Designing an antibody Fv against a DUF4124 domain-containing protein

How do you hold on to a surface where oily and polar groups sit side by side? Our site, on a DUF4124 domain-containing protein from Betaproteobacteria, poses that problem. Its strands carry histidine, valine, threonine and tryptophan, while its loops mix leucine and proline with asparagine and charges of both signs. A binder has to cover the greasy parts while leaving the polar groups a partner or access to water.

Here is the target: MSVFRKCLLLNMLLVVTLSNAEPASWYKWRSKLNAHVTCSQTSPGEGWEQLAQAYLDARCERPKPH

And here is the starting Fv: VH: EVQLVESGGGLVQPGGSLRLSCAASGFTDNFGVIHWVRQAPGKGLEWVAAILASDGSTYYADSVKGRFTISADTSKNTAYLQMNSLRAEDTAVYYCSRPITAYNEEVWGQGTLVTVSS VL: DIQMTQSPSSLSASVGDRVTITCRASQDIEEFLAWYQQKPGKAPKLLIYSASSRASGVPSRFSGSRSGTDFTLTISSLQPEDFATYYCQQDLRPPFTFGQGTKVEIK

In silico complex, binder last:
């Protein structure tokens, strides 16, 4: 493999665009197995369903705009 | 007047099967969620299984996975626990319950005894 | 699975005593803990849900509290009808594990 082809492969590997990561959204979650509700970025576990409204904060008090 | 009544308990040999029923009466709303909880003689409470009747989703304790099946017939307001491959350690009083919600008080049956013995 | 460690396993008390029972979760369960009372030959009765809320008809001498993963049931003045076994249960997610129970006996 020529030096030019090795450099080209390295350039393709180095074209790693660092995307601007948004903070993960917060959601209200409801347990299907009891009436519990909590605010979380991730599932609290089995039996929990995510509600649709996204929030900016850990208390689910500031709705995220669409 | 809201009640749950368990039935179907009895004496069975190891490796045998039983089907428990949990009949609901006096409910004015959807059947909802039913849990099964058991208690071996002189021992503490152990959660066994739950079903959400509306979508049929089911959940099991590891001690019973693959051997027990929870189901519901909403037209009869009844949940079932099919118990297969029974072992001596399955000997217990089996309760069904409906958990507390914003709209409903928690309800428990009075239990049905399952004895697994040679 | 979430383990619930309940203490003491038993206690002896007199009518009028203040009784404290504790339960520790092996991981964070938020406030999703219930306390049950059970008398011999009877089904469990819900006393406290969501760590501190009393169920309907439960006397005000029963209270629950939470500090992190440590939960406490307190009976402020024990009555004759309160001699029973008490269980905590986490109800965050299945399996909905119980503590091993605390038997409250007459001294």
């Amino acid at each position: 493999m020529s030096v030019f082809r090795k450099c080209l492969l390295l350039n393709m590997l180095l074209v790693v665009t660092l995307s601007n990561a948004e903070p993960a959204s917060w959601y209200k979650w409801r347990s299907k197995l009891n009436a519990h509700v909590t605010c979380s970025q991730t599932s609290p576990g089995e039996g929990w369903e995510q509600l649709a409204q996204a929030y900016l904060d850990a208390r689910c008090e500031r709705p995220k705009p669409h | 007047e809201v009640q749950l009544v368990e039935s179907g308990g009895g004496l069975v040999q190891p490796g045998g099967s039983l089907r428990l029923s949990c009949a609901a009466s006096g409910f004015t709303d959807n059947f909802g969620v039913i849990h099964w909880v058991r208690q071996a003689p002189g021992k503490g409470l152990e959660w066994v299984a739950a079903i959400l009747a509306s979508d049929g989703s089911t959940y099991y304790a590891d001690s019973v996975k693959g051997r027990f099946t929870i189901s519901a017939d909403t037209s009869k307001n009844t949940a079932y626990l099919q118990m297969n491959s029974l072992r001596a350690e399955d000997t217990a009083v089996y309760y069904c319950s409906r958990p507390i919600t914003a709209y409903n008080e928690e309800v428990w049956g009075q239990g049905t005894l399952v004895t697994v013995s040679s | 699975d979430i383990q619930m460690t309940q203490s003491p396993s038993s206690l002896s008390a007199s009518v009028g005593d203040r009784v404290t029972i504790t339960c520790r979760a092996s991981q964070d369960i938020e406030e999703f803990l219930a306390w049950y009372q059970q008398k011999p030959g009877k089904a469990p009765k819900l006393l406290i849900y969501s760590a501190s809320s009393r169920a309907s008809g439960v006397p005000s001498r029963f209270s629950g509290s939470r500090s992190g993963t440590d939960f406490t049931l307190t009976i402020s003045s024990l009555q004759p009808e309160d001699f029973a076994t008490y269980y905590c249960q986490q109800d965050l997610r299945p399996p909905f594990t119980f503590g091993q129970g605390t038997k409250v006996e007459i001294k």

The structures and outcomes we discuss are computed by a structure prediction model, not measured, and real binding may differ. Antibody residues carry H: for the heavy chain or L: for the light chain, and are numbered sequentially along each. Residues without a prefix belong to the target.

At the start, H:V33, H:Y59, L:P94 and L:F96 gather around target L33, and H:H35 hydrogen bonds to its backbone. Next door, K32 lies against H:L52 and forms a salt bridge with H:D55. The light chain covers the strands, with L:F32 across H36, T38 and W48. Each round mutates the best design so far, which we call the reference, and is judged against it.

Round 1. We begin with H:V33G in CDR-H1 and L:F32W in CDR-L1, and computed binding goes far down. Glycine removes the side chain that touches target L33, while tryptophan puts a larger ring where phenylalanine meets H36, T38 and W48. The model can no longer place the antibody reliably, so we have no new contacts to read and cannot separate the two mutations.

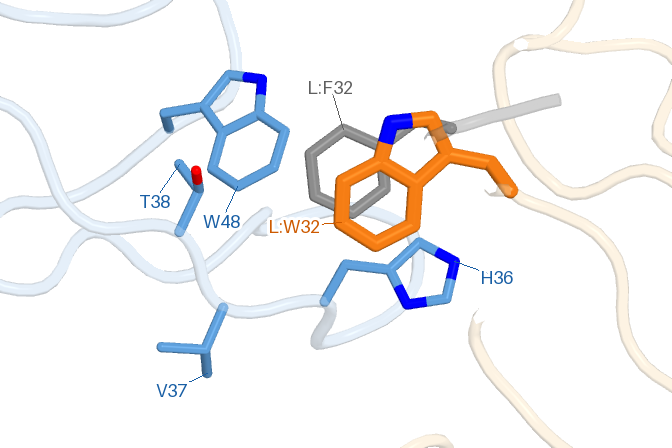
L:F32W with target H36, V37, T38 and W48, showing the old side chain in gray, the new one in orange and the target residues in blue. Here and below, any dashes link polar atoms that lie close in one sampled model; only those that persist from model to model count as bonds in the text.

Round 2. H:H35W, in CDR-H1, ranks lower. The histidine hydrogen bonds to the backbone of target L33, whereas the tryptophan makes no lasting contact. Tryptophan can donate a hydrogen bond too, but its bulkier ring probably cannot put the donor in the same place. The starting design remains the reference.

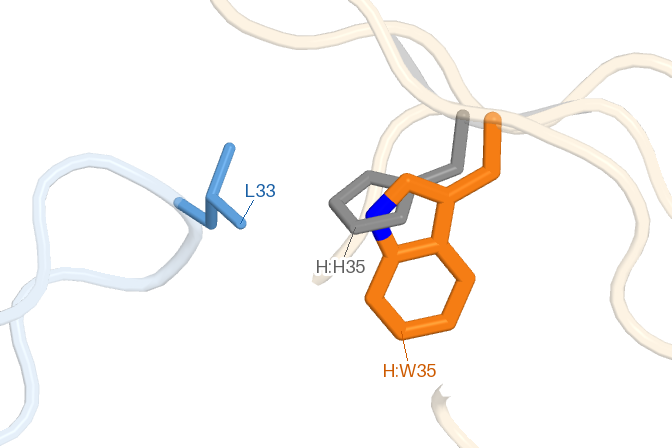
H:H35W beside target L33.

Round 3. Now take H:I100P in CDR-H3 with L:E30I in CDR-L1. Computed binding goes up. The heavy-chain position trades a glancing touch on target A35 for one on N34. On the light chain, isoleucine gives up glutamate's hydrogen bond to T38 but still rests against it. Perhaps a nonpolar group is cheaper to bury there, or perhaps proline steadies its loop. Both mutations enter the reference.

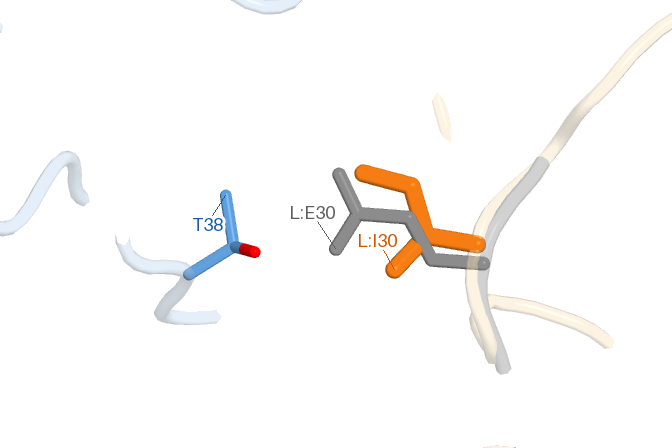
L:E30I beside target T38.

Round 4. With L:D91W in CDR-L3, the design ranks lower. Aspartate lies against target H36 and hydrogen bonds to it. Tryptophan keeps the backbone hydrogen bond to N34 and leans on that residue, but leaves H36. A contact gained between H:T101 and A35 does not make up the difference, which suggests that H36 is better served by a small polar partner here.

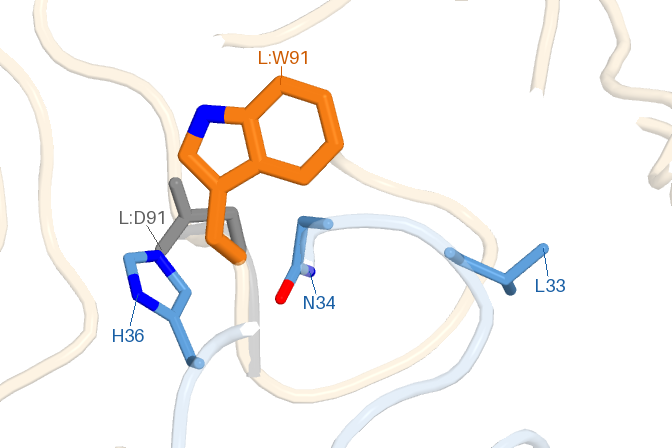
L:D91W with target L33, N34 and H36.

Round 5. Pairing H:L52D in CDR-H2 with L:F32S sends computed binding sharply down. An aspartate near target K32 may sound attractive, but that lysine already has H:D55, and leucine offers it nonpolar cover. Serine, meanwhile, is probably too small to span H36, T38 and W48. The predicted complex is too uncertain to test either idea.

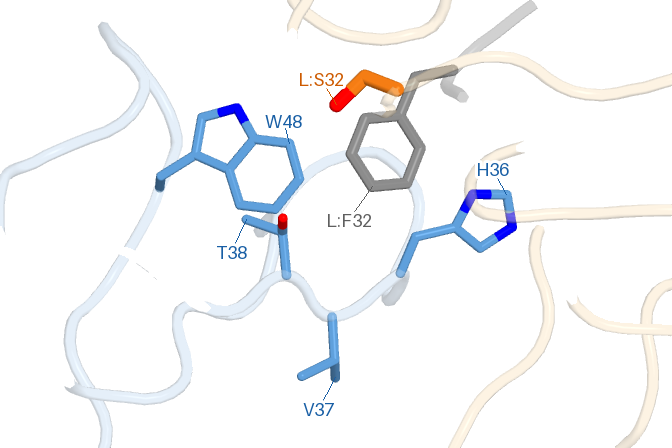
L:F32S with target H36, V37, T38 and W48.

Round 6. Next come H:L52M and, in CDR-L3, L:P94R. The pair ranks far lower. In the reference, the leucine contacts target K32 and the proline contacts L33 and E46. Arginine could in principle pair with E46, but it also brings a long, charged chain close to L33. Again no dependable arrangement emerges, so the cause stays open.

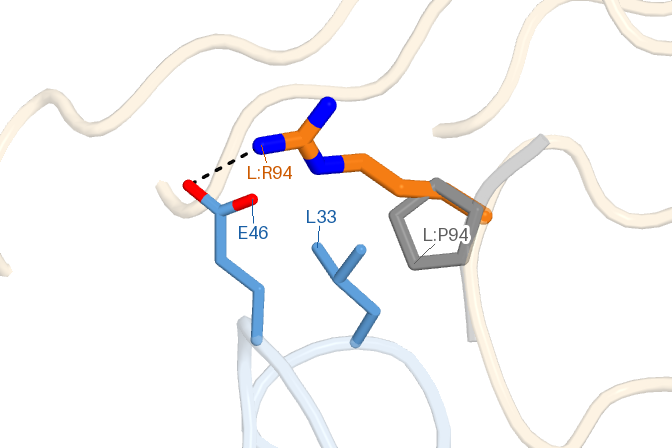
L:P94R with target L33 and E46.

Round 7. L:L92I, in CDR-L3, leaves computed binding about level. Like leucine, isoleucine lies against target W48 and makes a backbone hydrogen bond to it. It also reaches P44, with no evident benefit. The two isomers seem to do much the same job, and the reference keeps leucine.

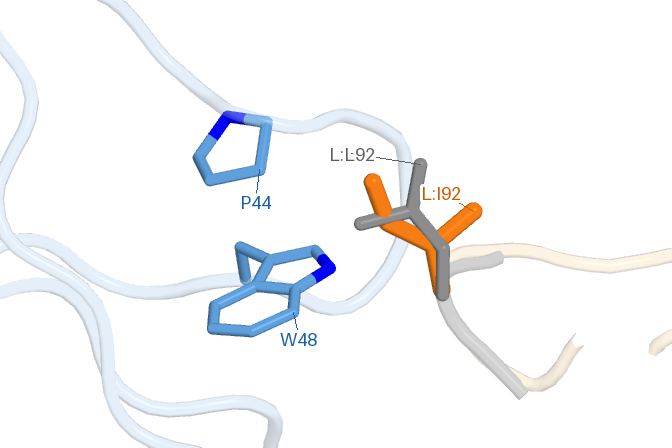
L:L92I with target P44 and W48.

Round 8. Two valines arrive together, L:I29V in CDR-L1 and L:P94V, and the design ranks higher. Neither residue at L:29 holds a contact with the target. At L:94, valine keeps proline's contact with E46 and lets go of L33. These contacts do not explain the gain, which might come from how the loops settle. We carry both mutations forward.

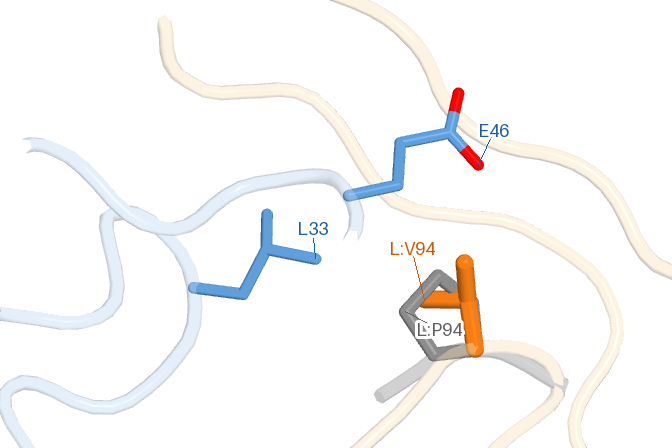
L:P94V with target L33 and E46.

Round 9. Combine H:P100T with L:F32Q, and computed binding goes steeply down. Threonine loses proline's faint contact with target N34. Glutamine hydrogen bonds to H36 and still touches W48, but no longer covers T38. Around them, H:Y103 picks up A35 and H36, and L:E31 bonds to T38, while H:Y59 leaves G47, L:V94 leaves E46 and L:D91 stops pressing against H36. The new polar contacts may be a poor exchange for the ring, although losing the proline could also matter.

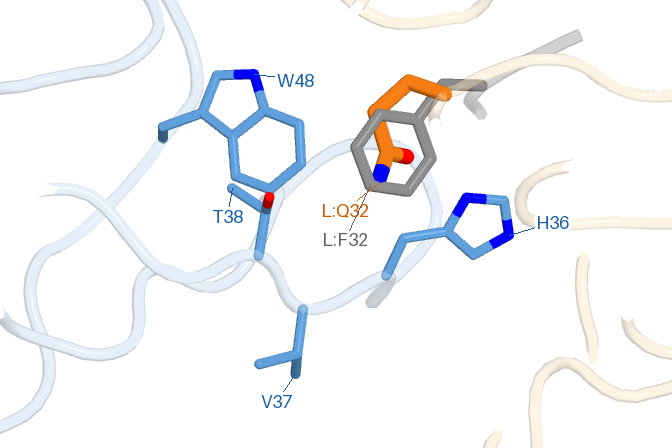
L:F32Q with target H36, V37, T38 and W48.

Round 10. H:Y59I in CDR-H2 and L:F96L in CDR-L3 swap two aromatics for aliphatics, and the result ranks far lower. Isoleucine retains tyrosine's contacts with target L33 and E46 but misses G47. Leucine only grazes L33, where phenylalanine sits against it. Both replacements are hydrophobic, so size and shape probably matter at one or both positions.

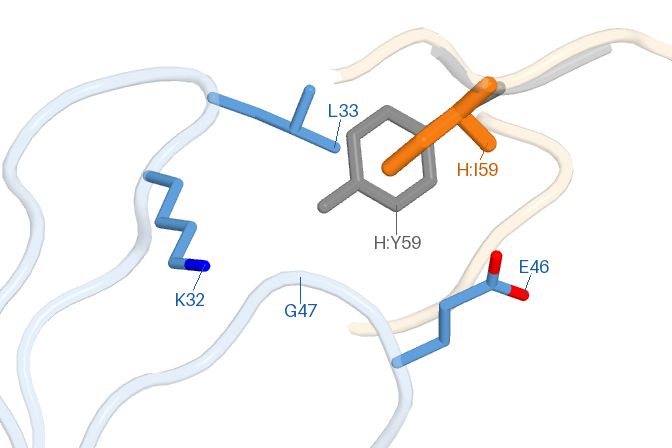
H:Y59I with target K32, L33, E46 and G47.

Round 11. With H:L52V and L:V94F, the ranking is essentially unchanged. The smaller valine still meets target K32, which gains a hydrogen bond from H:S57. The larger phenylalanine meets E46, just as its predecessor does. Both positions appear to tolerate a change in size, unless opposing effects cancel. Neither mutation is kept.

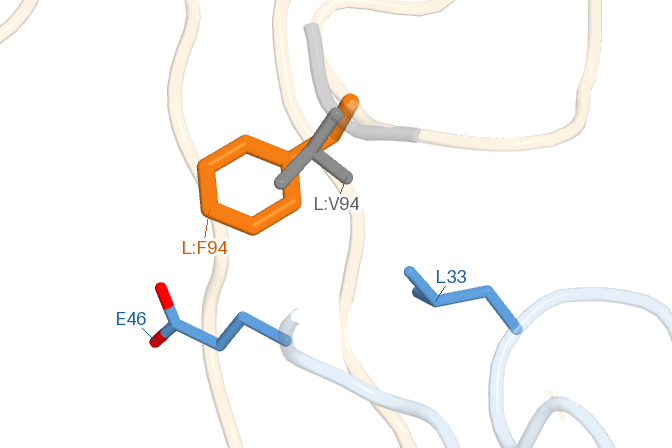
L:V94F with target L33 and E46.

Round 12. We return to CDR-L3 with L:L92F, and computed binding goes up. Phenylalanine preserves the backbone hydrogen bond to target W48 and lies against both W48 and P44, though L:V94 loses touch with E46. Remember that isoleucine also reaches P44 without helping. The likely advantage is therefore the broad, flat ring, a shape that suits proline and tryptophan neighbours. This becomes the reference.

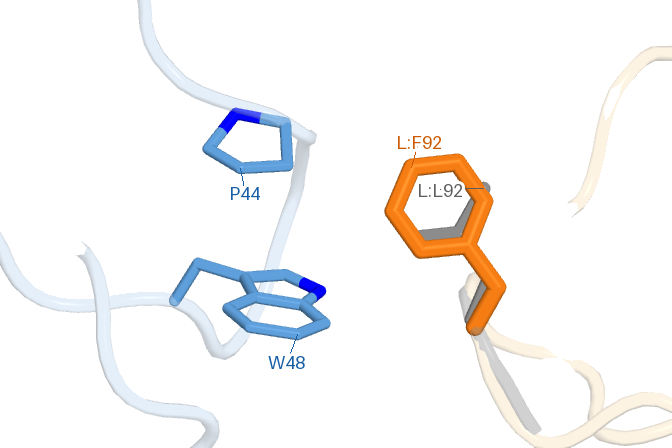
L:L92F with target P44 and W48.

Round 13. H:N30I in CDR-H1 and H:P99L in CDR-H3 together make little difference to the ranking. H:30 has no stable contact before or after, and leucine drops proline's contact with target N34. L33 loses its hydrogen bond from H:H35 and its contact with H:A50. In exchange, H:T101 meets N34, L:I30 regains T38 and L:V94 regains E46. Gains and losses plausibly balance, and the reference stands.

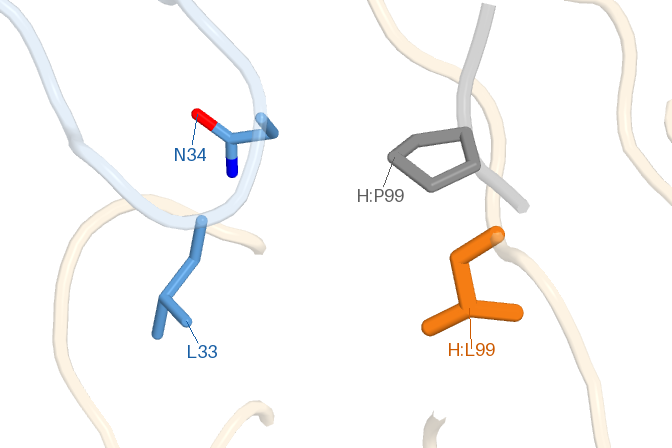
H:P99L with target L33 and N34.

Round 14. After L:R93A in CDR-L3, computed binding stays roughly where it is. Arginine hydrogen bonds to the backbone of target P44, and alanine offers nothing in its place. That bond seems to add little, perhaps because water competes for it and ordering a long side chain has a cost. We stay with arginine.

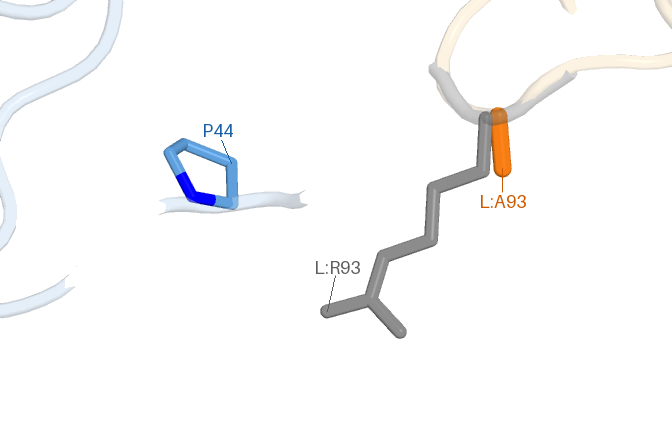
L:R93A beside target P44.

Round 15. L:F32I, on its own, ranks lower. Isoleucine still touches target H36 and W48 but falls short of T38. L:I30 picks up T38, while L:D91 no longer rests against H36. This time we can assign the loss to L:32. Being hydrophobic is apparently not enough, and the ring's breadth probably lets it bridge these strand residues.

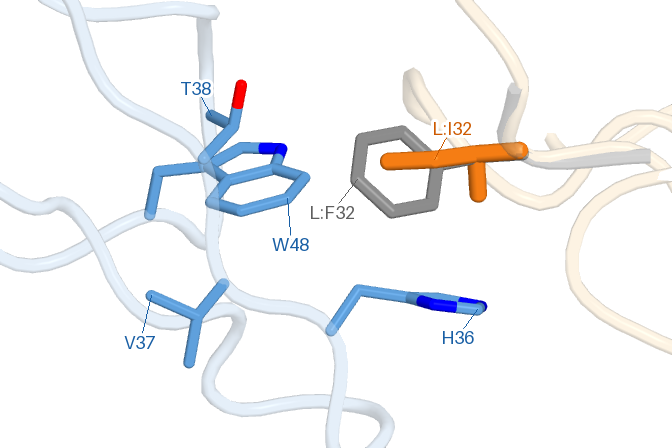
L:F32I with target H36, V37, T38 and W48.

Round 16. When L:F32I is joined by L:F92V, computed binding goes a long way down. Isoleucine again misses target T38. Valine keeps the backbone hydrogen bond to W48 but loses the ring's packing against P44 and W48. The heavy chain loosens too: H:A50 leaves L33, H:Y59 leaves G47, and the salt bridge from H:D55 to K32 breaks. L:I30 touches T38, and hydrogen bonds form from L:E31 to T38 and L:S50 to H36, without compensating. Comparison with round 15 points to L:F92V for the extra loss, at least in this background.

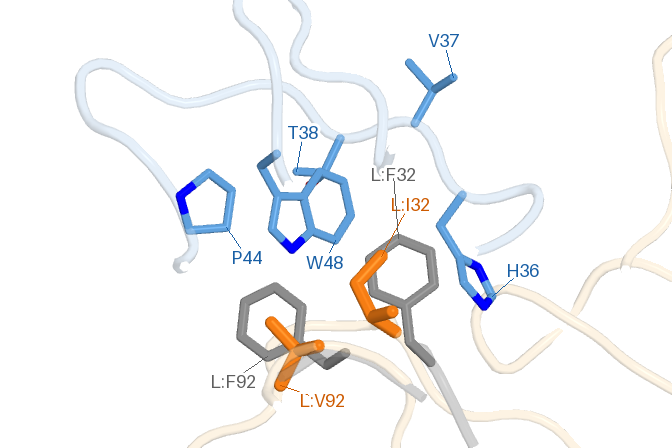
L:F32I and L:F92V with target H36, V37, T38, P44 and W48.

Round 17. At the same positions, L:F32Q with L:F92P ranks far lower. Glutamine hydrogen bonds to target H36 and touches W48, while proline retains only the backbone bond to W48. L:I30 and L:E31 engage T38, and L:Y49 meets H36, but the same heavy-chain contacts with K32, L33 and G47 disappear. One reading is that the two rings help seat the whole Fv.

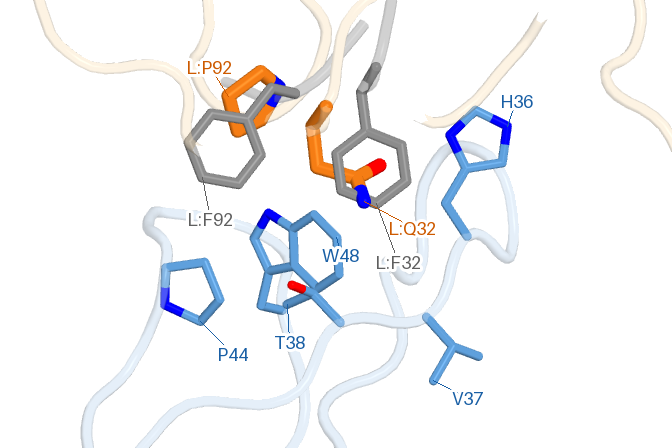
L:F32Q and L:F92P with target H36, V37, T38, P44 and W48.

The best design overall is the one from round 12: VH: EVQLVESGGGLVQPGGSLRLSCAASGFTDNFGVIHWVRQAPGKGLEWVAAILASDGSTYYADSVKGRFTISADTSKNTAYLQMNSLRAEDTAVYYCSRPPTAYNEEVWGQGTLVTVSS VL: DIQMTQSPSSLSASVGDRVTITCRASQDVIEFLAWYQQKPGKAPKLLIYSASSRASGVPSRFSGSRSGTDFTLTISSLQPEDFATYYCQQDFRVPFTFGQGTKVEIK

It carries H:I100P, L:I29V, L:E30I, L:L92F and L:P94V. It ranks far higher than the start, and its interface is predicted with confidence.

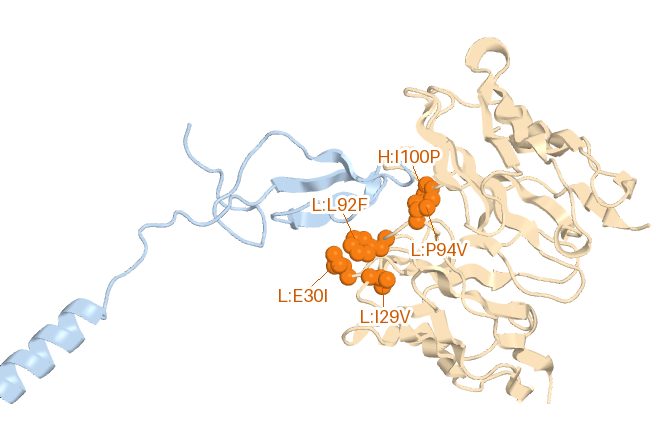
The final complex, with the target in pale blue, the antibody in pale orange and the side chains that differ from the start as orange spheres.

So what does this target want? The predictions favor phenylalanine at L:32, across H36, T38 and W48, and at L:92, against P44 and W48. They also favor compact polar partners over tryptophan at L:D91, facing H36, and at H:H35, facing the backbone of L33. Around L33 they favor keeping H:V33 and the aromatics H:Y59 and L:F96, though that evidence comes from paired mutations. K32 keeps a nonpolar neighbour at H:52 and a salt bridge to H:D55, which is never itself mutated.

Proline at H:100 with isoleucine at L:30 is favored as a pair, as are the valines at L:29 and L:94, while L:93 appears able to do without its long side chain. The changes to avoid, by these predictions, are shrinking the interface rings, crowding the polar positions with bulky groups, and trading broad aromatic packing for extra hydrogen bonds.